Interviewer: The target is archaeal ribonuclease P protein component 2: MKKLPPALRKRKRYIAFEIIAIKKINSKDLIVAIRESLLSLFGDYFSADAEIWLEYFNGRQGILRCNHTALNKVKIALTLVGKVKDCKVIPLILGVSGTIKKCKRKYLRGVGNASSSNRI

The starting minibinder is: DEREEFIEFLKENLKVVKKYYEKKVKEYKEKKEKGDEDEEELEEDIADIMFQYNLYKILLEILEQQ

Backbone model:
Amino acid sequence: MKKLPPALRKRKRYIAFEIIAIKKINSKDLIVAIRESLLSLFGDYFSADAEIWLEYFNGRQGILRCNHTALNKVKIALTLVGKVKDCKVIPLILGVSGTIKKCKRKYLRGVGNASSSNRI
Amino acid sequence: DEREEFIEFLKENLKVVKKYYEKKVKEYKEKKEKGDEDEEELEEDIADIMFQYNLYKILLEILEQQ
């Protein structure tokens, strides 16, 4: 059975983000809040088609995967999350890439961490 | 009501995010002046960083005109 042409295959995008809050945020609670935002804004059909997945999250910074066709709507849904389990949050998009490796290298290191760690 | 709460959410978040993105834009412009990165890639990075700021600003303008 032949593979679909490249133009028909869904490619992934990776959103690097930070959650500004008074405490670290639980990853399960965060993905629930993001899914609820996506559902509220764009409905069940699109939310399933976006195929979101929390690839990495340390309580403050993370990487959210989605299909490339869903990128802008997923960015909107993420940035409009105002609370996670009654904790006020401010989500901050750091950047977008086509791979997890580039996402970590360029955006998680580049947001004020990289200069200090490179000196030693 | 929910509309006024949403307007207040946008105003609060815009205030915080504005400072951060202005700092990032300045940082990228300094890199461009030094020739550290490609001009086109740098512009794409700036656009991605400003997406959220522009979103909040546009939504506020729409809601406050009604």
């Amino acid at each position: 059975m032949k593979k679909l042409p490249p133009a028909l295959r869904k490619r992934k995008r990776y959103i690097a983000f930070e959650i500004i809050a008074i405490k670290k945020i639980n990853s399960k609670d965060l993905i629930v809040a993001i899914r609820e935002s996506l559902l509220s804004l764009f409905g069940d059909y699109f939310s399933a088609d976006a195929e979101i997945w929390l690839e990495y999250f340390n309580g403050r910074q993370g990487i959210l995967r989605c299909n490339h066709t869903a990128l802008n709507k997923v960015k909107i849904a993420l940035t409009l999350v105002g609370k996670v389990k009654d904790c006020k949050v401010i989500p901050l998009i750091l950047g977008v890439s086509g791979t997890i490796k580039k996402c970590k290298r360029k955006y998680l290191r580049g947001v004020g961490n990289a200069s200090s760690s490179n000196r030693i | 009501d929910e509309r006024e709460e949403f307007i207040e959410f946008l105003k609060e978040n815009l205030k915080v995010v504005k400072k951060y993105y202005e700092k990032k834009v300045k940082e990228y412009k300094e890199k461009k002046e030094k020739g550290d990165e490609d001009e086109e890639e740098l512009e794409e990075d700036i656009a991605d960083i400003m997406f959220q700021y522009n979103l909040y600003k546009i939504l506020l303008e729409i809601l406050e005109q009604q």

Designer: Every structure and binding outcome here is a prediction from modelled complexes, not a measurement.

Interviewer: With the starting binder as our template, would you keep a candidate carrying Q52I+L59W or drop it?

Designer: Drop it; predicted binding suffers badly, and no reliable complex emerges. Binder Q52, on helix 2, lies against target T79 and hydrogen-bonds to the backbone of target P91 and I93. Isoleucine's side chain cannot make those bonds, though the bulky tryptophan replacing L59, which grazed target L80, may also contribute.

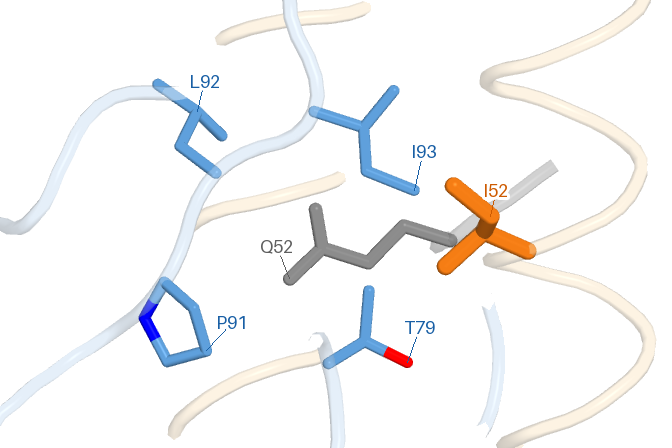
Q52I overlaid on the template's pose, with the old side chain gray, the new one orange, and target T79, P91, L92 and I93 blue. These views use one predicted model apiece and draw its polar contacts as dashes; some don't hold up in repeat predictions, and the text doesn't count them.

Interviewer: What does Y20V+L59P do to affinity?

Designer: Lowers it, in the model. Binder Y20, on helix 1, covers target L92, L94 and V111, while the shorter valine reaches only L92. Proline at 59 loses touch with target L80 and may distort helix 2. Either swap could be responsible.

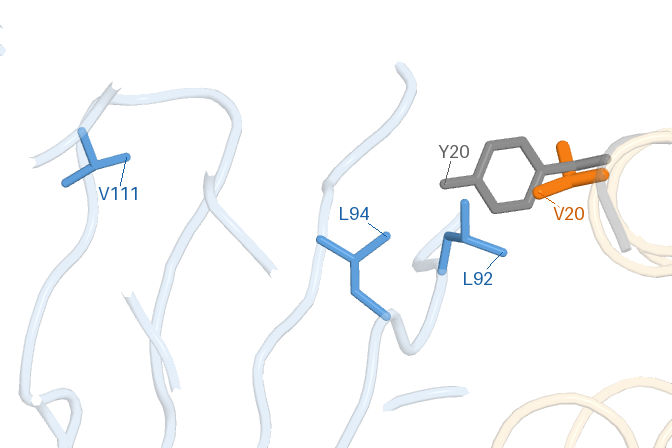
Y20V beside target L92, L94 and V111.

Interviewer: Would L10K+V16N+D45E be a gain or a loss?

Designer: A large predicted loss, with no trustworthy pose. Binder V16 rests on target I90, a greasy partner for asparagine. Binder D45 pairs with target K106 and hydrogen-bonds to Y107; glutamate keeps the charge but changes the reach. L10 has no lasting target contact, though lysine there might unsettle the binder's fold. The effects can't be separated.

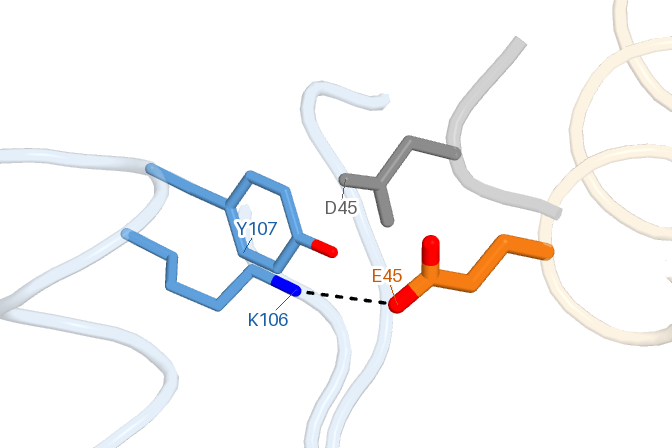
D45E with target K106 and Y107.

Interviewer: Keep or drop N13K+F51P+Y56N?

Designer: Drop it; computed binding suffers and the binder shifts. On helix 1, lysine at 13 keeps asparagine's contact with target I90 and adds hydrogen bonds to target T79 and P91. On helix 2, proline gives up F51's hold on target N72, K75 and I76, while asparagine at 56 only skims target T79 and L80, which tyrosine covered. Those losses plausibly outweigh the new bonds.

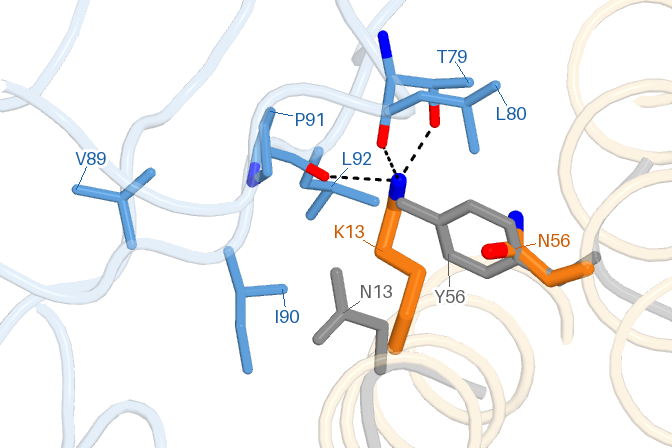
N13K and Y56N near target T79, L80, I90 and P91.

Interviewer: How does D38E affect affinity?

Designer: Predicted affinity holds about steady, so the template stays. Position 38 sits in the binder's loop, and neither acid makes sustained contact with the target. A few contacts appear elsewhere without meaningful benefit.

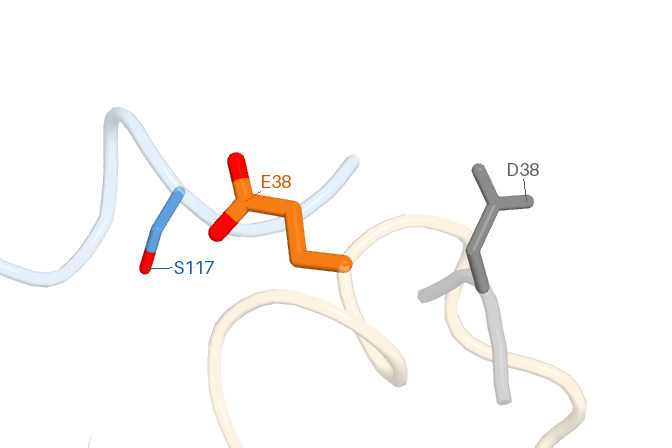
D38E near target S117, with the old binder overlaid on the new pose.

Interviewer: Is Y20H+F51V a gain or a loss?

Designer: A heavy loss, as modelled. Histidine at 20 retains target L92 but loses L94 and V111, and valine at 51 comes away from target N72, K75 and I76. Shrinking a large aromatic on each helix probably sacrifices too much buried surface.

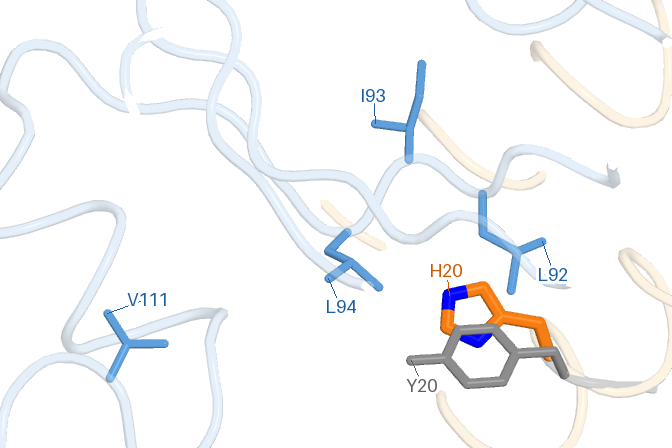
Y20H with target L92, I93, L94 and V111.

Interviewer: Would you keep Y20N?

Designer: Drop it; expected binding falls sharply, and the model cannot place the binder with confidence. This swap isolates position 20. A small polar amide seems a poor substitute for a broad ring over target L92, L94 and V111, consistent with the contacts valine and histidine lose.

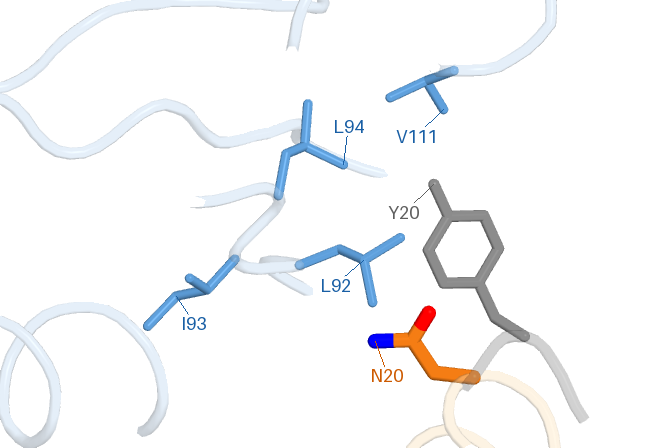
Y20N overlaid on the template's pose, near target L92, L94 and V111.

Interviewer: What does Y56R do to affinity?

Designer: Lowers it greatly in the prediction, leaving no dependable pose. Binder Y56 lies against target T79 and L80 and hydrogen-bonds to the T79 backbone. Arginine probably fares poorly because it brings positive charge to a largely nonpolar patch near target K75.

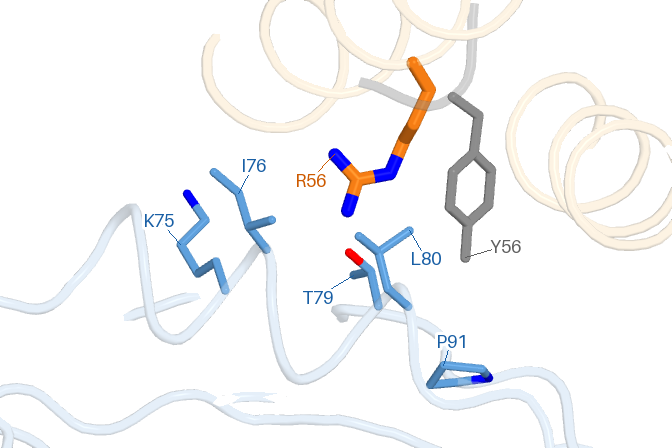
Y56R overlaid on the template's pose, near target K75, T79 and L80.

Interviewer: And Y56I, gain or loss?

Designer: Neither, by prediction, so tyrosine stays. Isoleucine still touches target T79 but loses L80 and the backbone hydrogen bond. Meanwhile binder N13 bonds to that backbone, and binder F9 and V16 reach target P91 and I20, perhaps compensating. Tyrosine's hydroxyl appears dispensable when the replacement is hydrophobic.

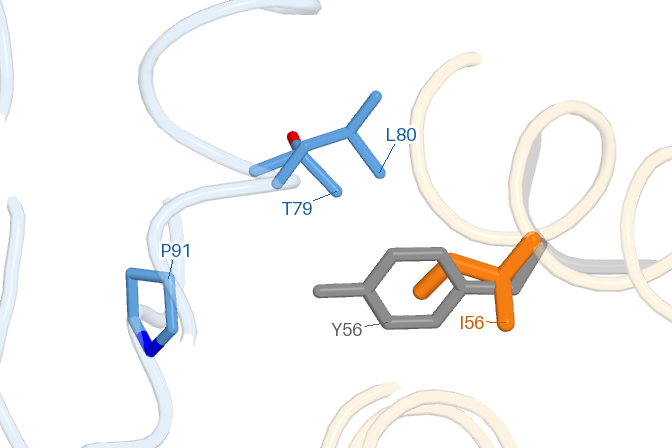
Y56I beside target T79, L80 and P91.

Interviewer: Keep Q52L or drop it?

Designer: Drop it; predicted binding suffers severely, with no credible complex. Leucine is close to glutamine in size but lacks the amide that bonds to the backbone of target P91 and I93. With nothing else changed, this suggests that the exposed strand edge needs a polar partner.

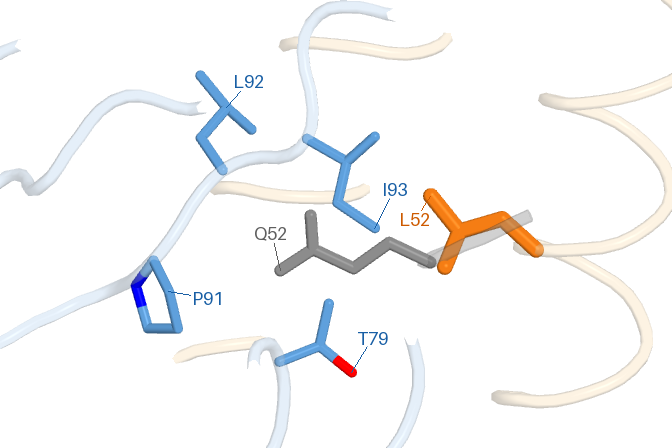
Q52L overlaid on the template's pose, near target T79, P91 and I93.

Interviewer: What happens to affinity with E12K+E41D+L59M?

Designer: Computed affinity drops steeply. Lysine at 12 trades glutamate's salt bridge with target K88 for contact with I90. Aspartate at 41 keeps the bridge to target K106 and adds K102, while methionine at 59 sits more firmly against target L80, which binder F6 leaves. Charge reversal near K88 is a suspect, but the contacts don't explain so large a drop.

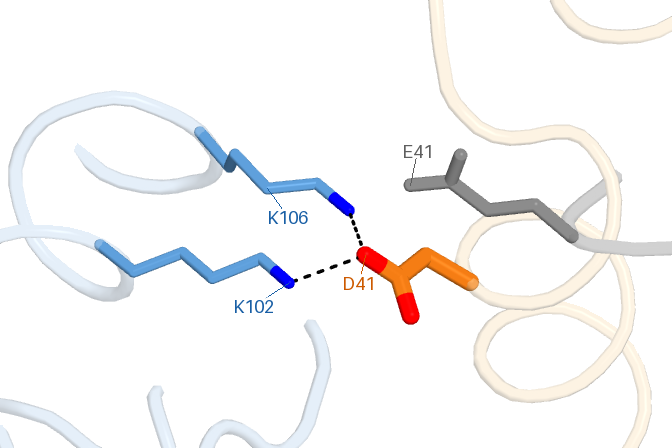
E41D with target K102 and K106.

Interviewer: Would E27Q+Q52H be a gain or a loss?

Designer: A large predicted loss, and the docking becomes uncertain. Binder E27 makes no regular target contact, so suspicion falls on position 52. Histidine can hydrogen-bond, but its rigid ring may not meet the backbone of target P91 and I93 as glutamine does.

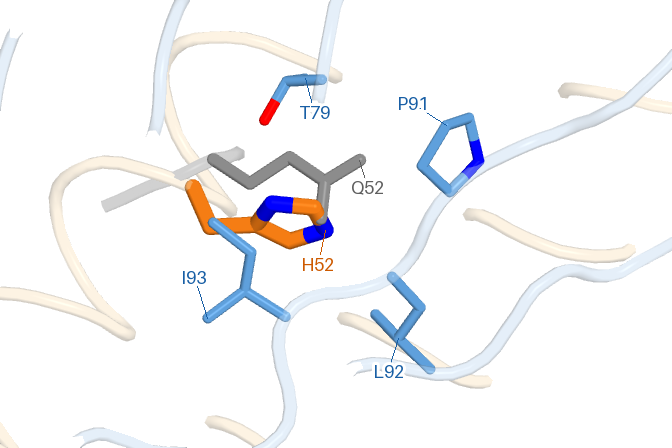
Q52H near target T79, P91, L92 and I93.

Interviewer: Would you keep F51H?

Designer: Drop it; modelled binding weakens. Phenylalanine spans target N72, K75 and I76, whereas histidine, like proline and valine, holds no stable contact. The target's helix seems to want a larger, more hydrophobic ring.

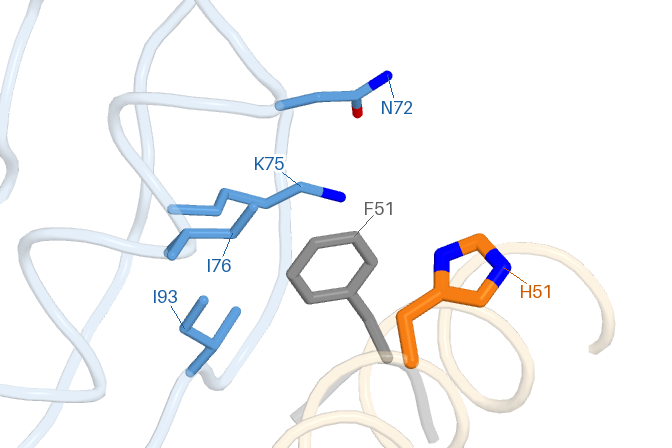
F51H with target N72, K75 and I76.

Interviewer: What does N13S do to affinity?

Designer: Raises it, in the prediction, and this candidate becomes the template. Serine only brushes target I90, which asparagine leaned on. Elsewhere, binder F9, E41 and D45 gain packing against target P91, K106 and Y107 respectively, while binder F6 leaves target L80 and binder E12 loses its bridge to target K88. A smaller residue may let its neighbours settle, but similar changes accompany unimproved candidates, so the cause is uncertain.

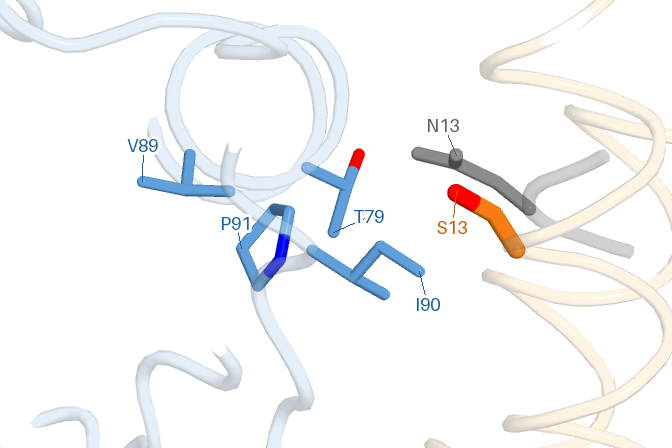
N13S near target T79, V89, I90 and P91.

Interviewer: On that template, is E27D+L55F a gain or a loss?

Designer: A predicted loss. Position 27 remains off the interface. Binder L55 touches target I76 and L80; phenylalanine exchanges I76 for T79, and the pose shifts. Binder F9 slides from target L80, V81 and G82 toward K88 and V89. The ring may be too bulky for the original fit.

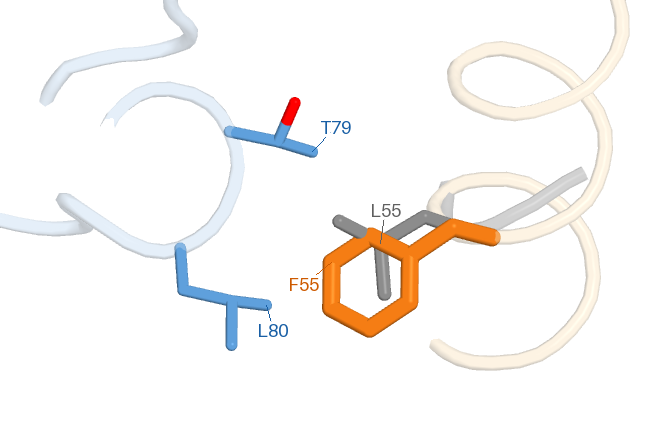
L55F near target T79 and L80, with the old binder overlaid on the new pose.

Interviewer: Keep or drop Y56W?

Designer: Drop it; computed binding suffers greatly. Tryptophan keeps contact with target T79 and reaches I90 and P91, but loses L80 and the bond to the T79 backbone. The binder moves, pulling its F9 off target L80 and its E41 off target K106. In this template, the larger ring apparently fits only by displacing other contacts.

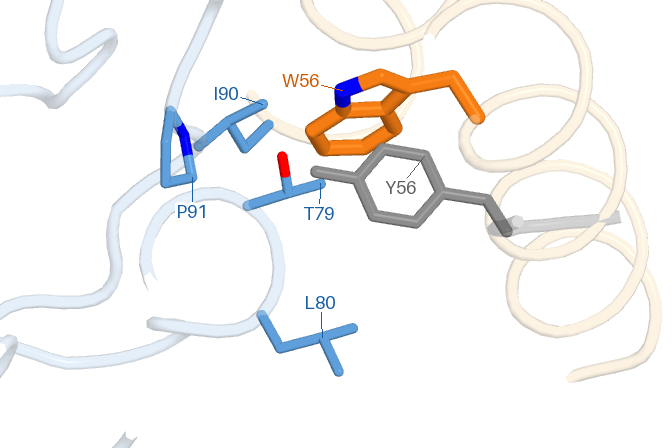
Y56W with target T79, L80, I90 and P91.

Interviewer: What does F9W+L55I do to affinity?

Designer: Raises it, as modelled, giving a new template. Tryptophan at 9 keeps phenylalanine's contacts with target L80, V81 and G82 and gives up P91, while its ring NH can supply the new hydrogen bond to the backbone of target V89. Isoleucine at 55 keeps target I76 and trades L80 for T79. Binder Y20 also bonds to the backbone of target L94. Neither swap can be credited alone.

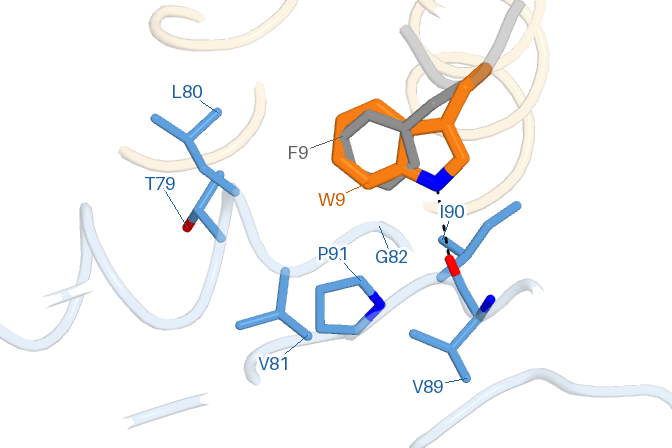
F9W among target L80, V81, G82, V89 and P91.

Interviewer: Would E22D+D48N+Y56W be a gain or a loss?

Designer: A predicted gain, and all three swaps carry forward. Position 22 stays clear of the target. Asparagine at 48 replaces aspartate's salt bridge to target K75 with a hydrogen bond and also touches target I93. Tryptophan at 56 now preserves the bond to the T79 backbone while reaching target I90, and binder Q52 adds a bond to target T79 and contact with L92. Since Y56W alone hurts the earlier template, the changes at 9, 55 or 48 may help accommodate it, though nothing isolates which.

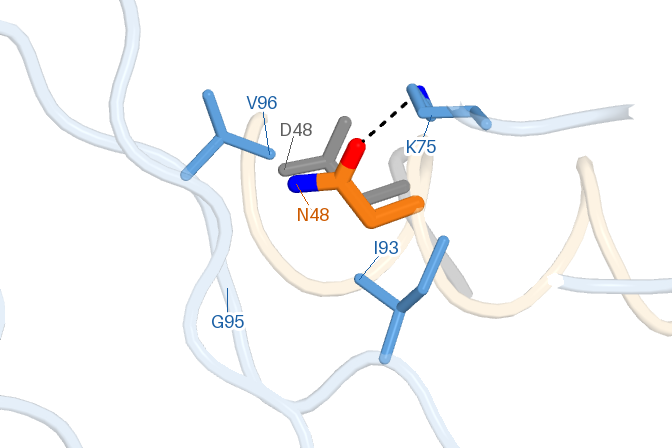
D48N with target K75, I93, G95 and V96.

Interviewer: Which design comes out best overall?

Designer: This one, with F9W+N13S+E22D+D48N+L55I+Y56W. Its modelled interface is confident, and it is predicted to bind far better than the start: DEREEFIEWLKESLKVVKKYYDKKVKEYKEKKEKGDEDEEELEEDIANIMFQYNIWKILLEILEQQ

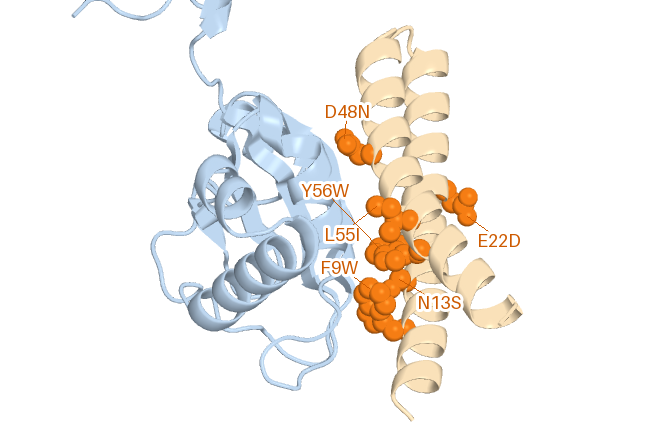
The whole final complex, with the target pale blue, the binder pale orange, and side chains that differ from the start as orange spheres.

Interviewer: What does this target want from a binder?

Designer: The predictions favor hydrophobic coverage surrounding well-placed hydrogen bonds to the target's backbone. At the centre, they favor glutamine at binder position 52, bonding to target P91 and I93. Large aromatics flank it: Y20 over target L92 and L94, and F51 against target N72, K75 and I76.

On helix 1, the best model has W9 by target L80 and V89, a small serine at 13, and valines at 16 and 17 against the target's I90 to L92 stretch. On helix 2, it has acids at 41 and 45 facing target K106 and Y107, asparagine at 48 by target K75, and an aliphatic side chain at 55 against target I76. Position 56 favors a hydrophobic residue against target T79, with tryptophan succeeding only alongside other swaps.

The predictions argue against replacing Q52, making 20 or 51 smaller or more polar, putting arginine at 56 and, less certainly, placing a ring at 55 or proline in helix 2.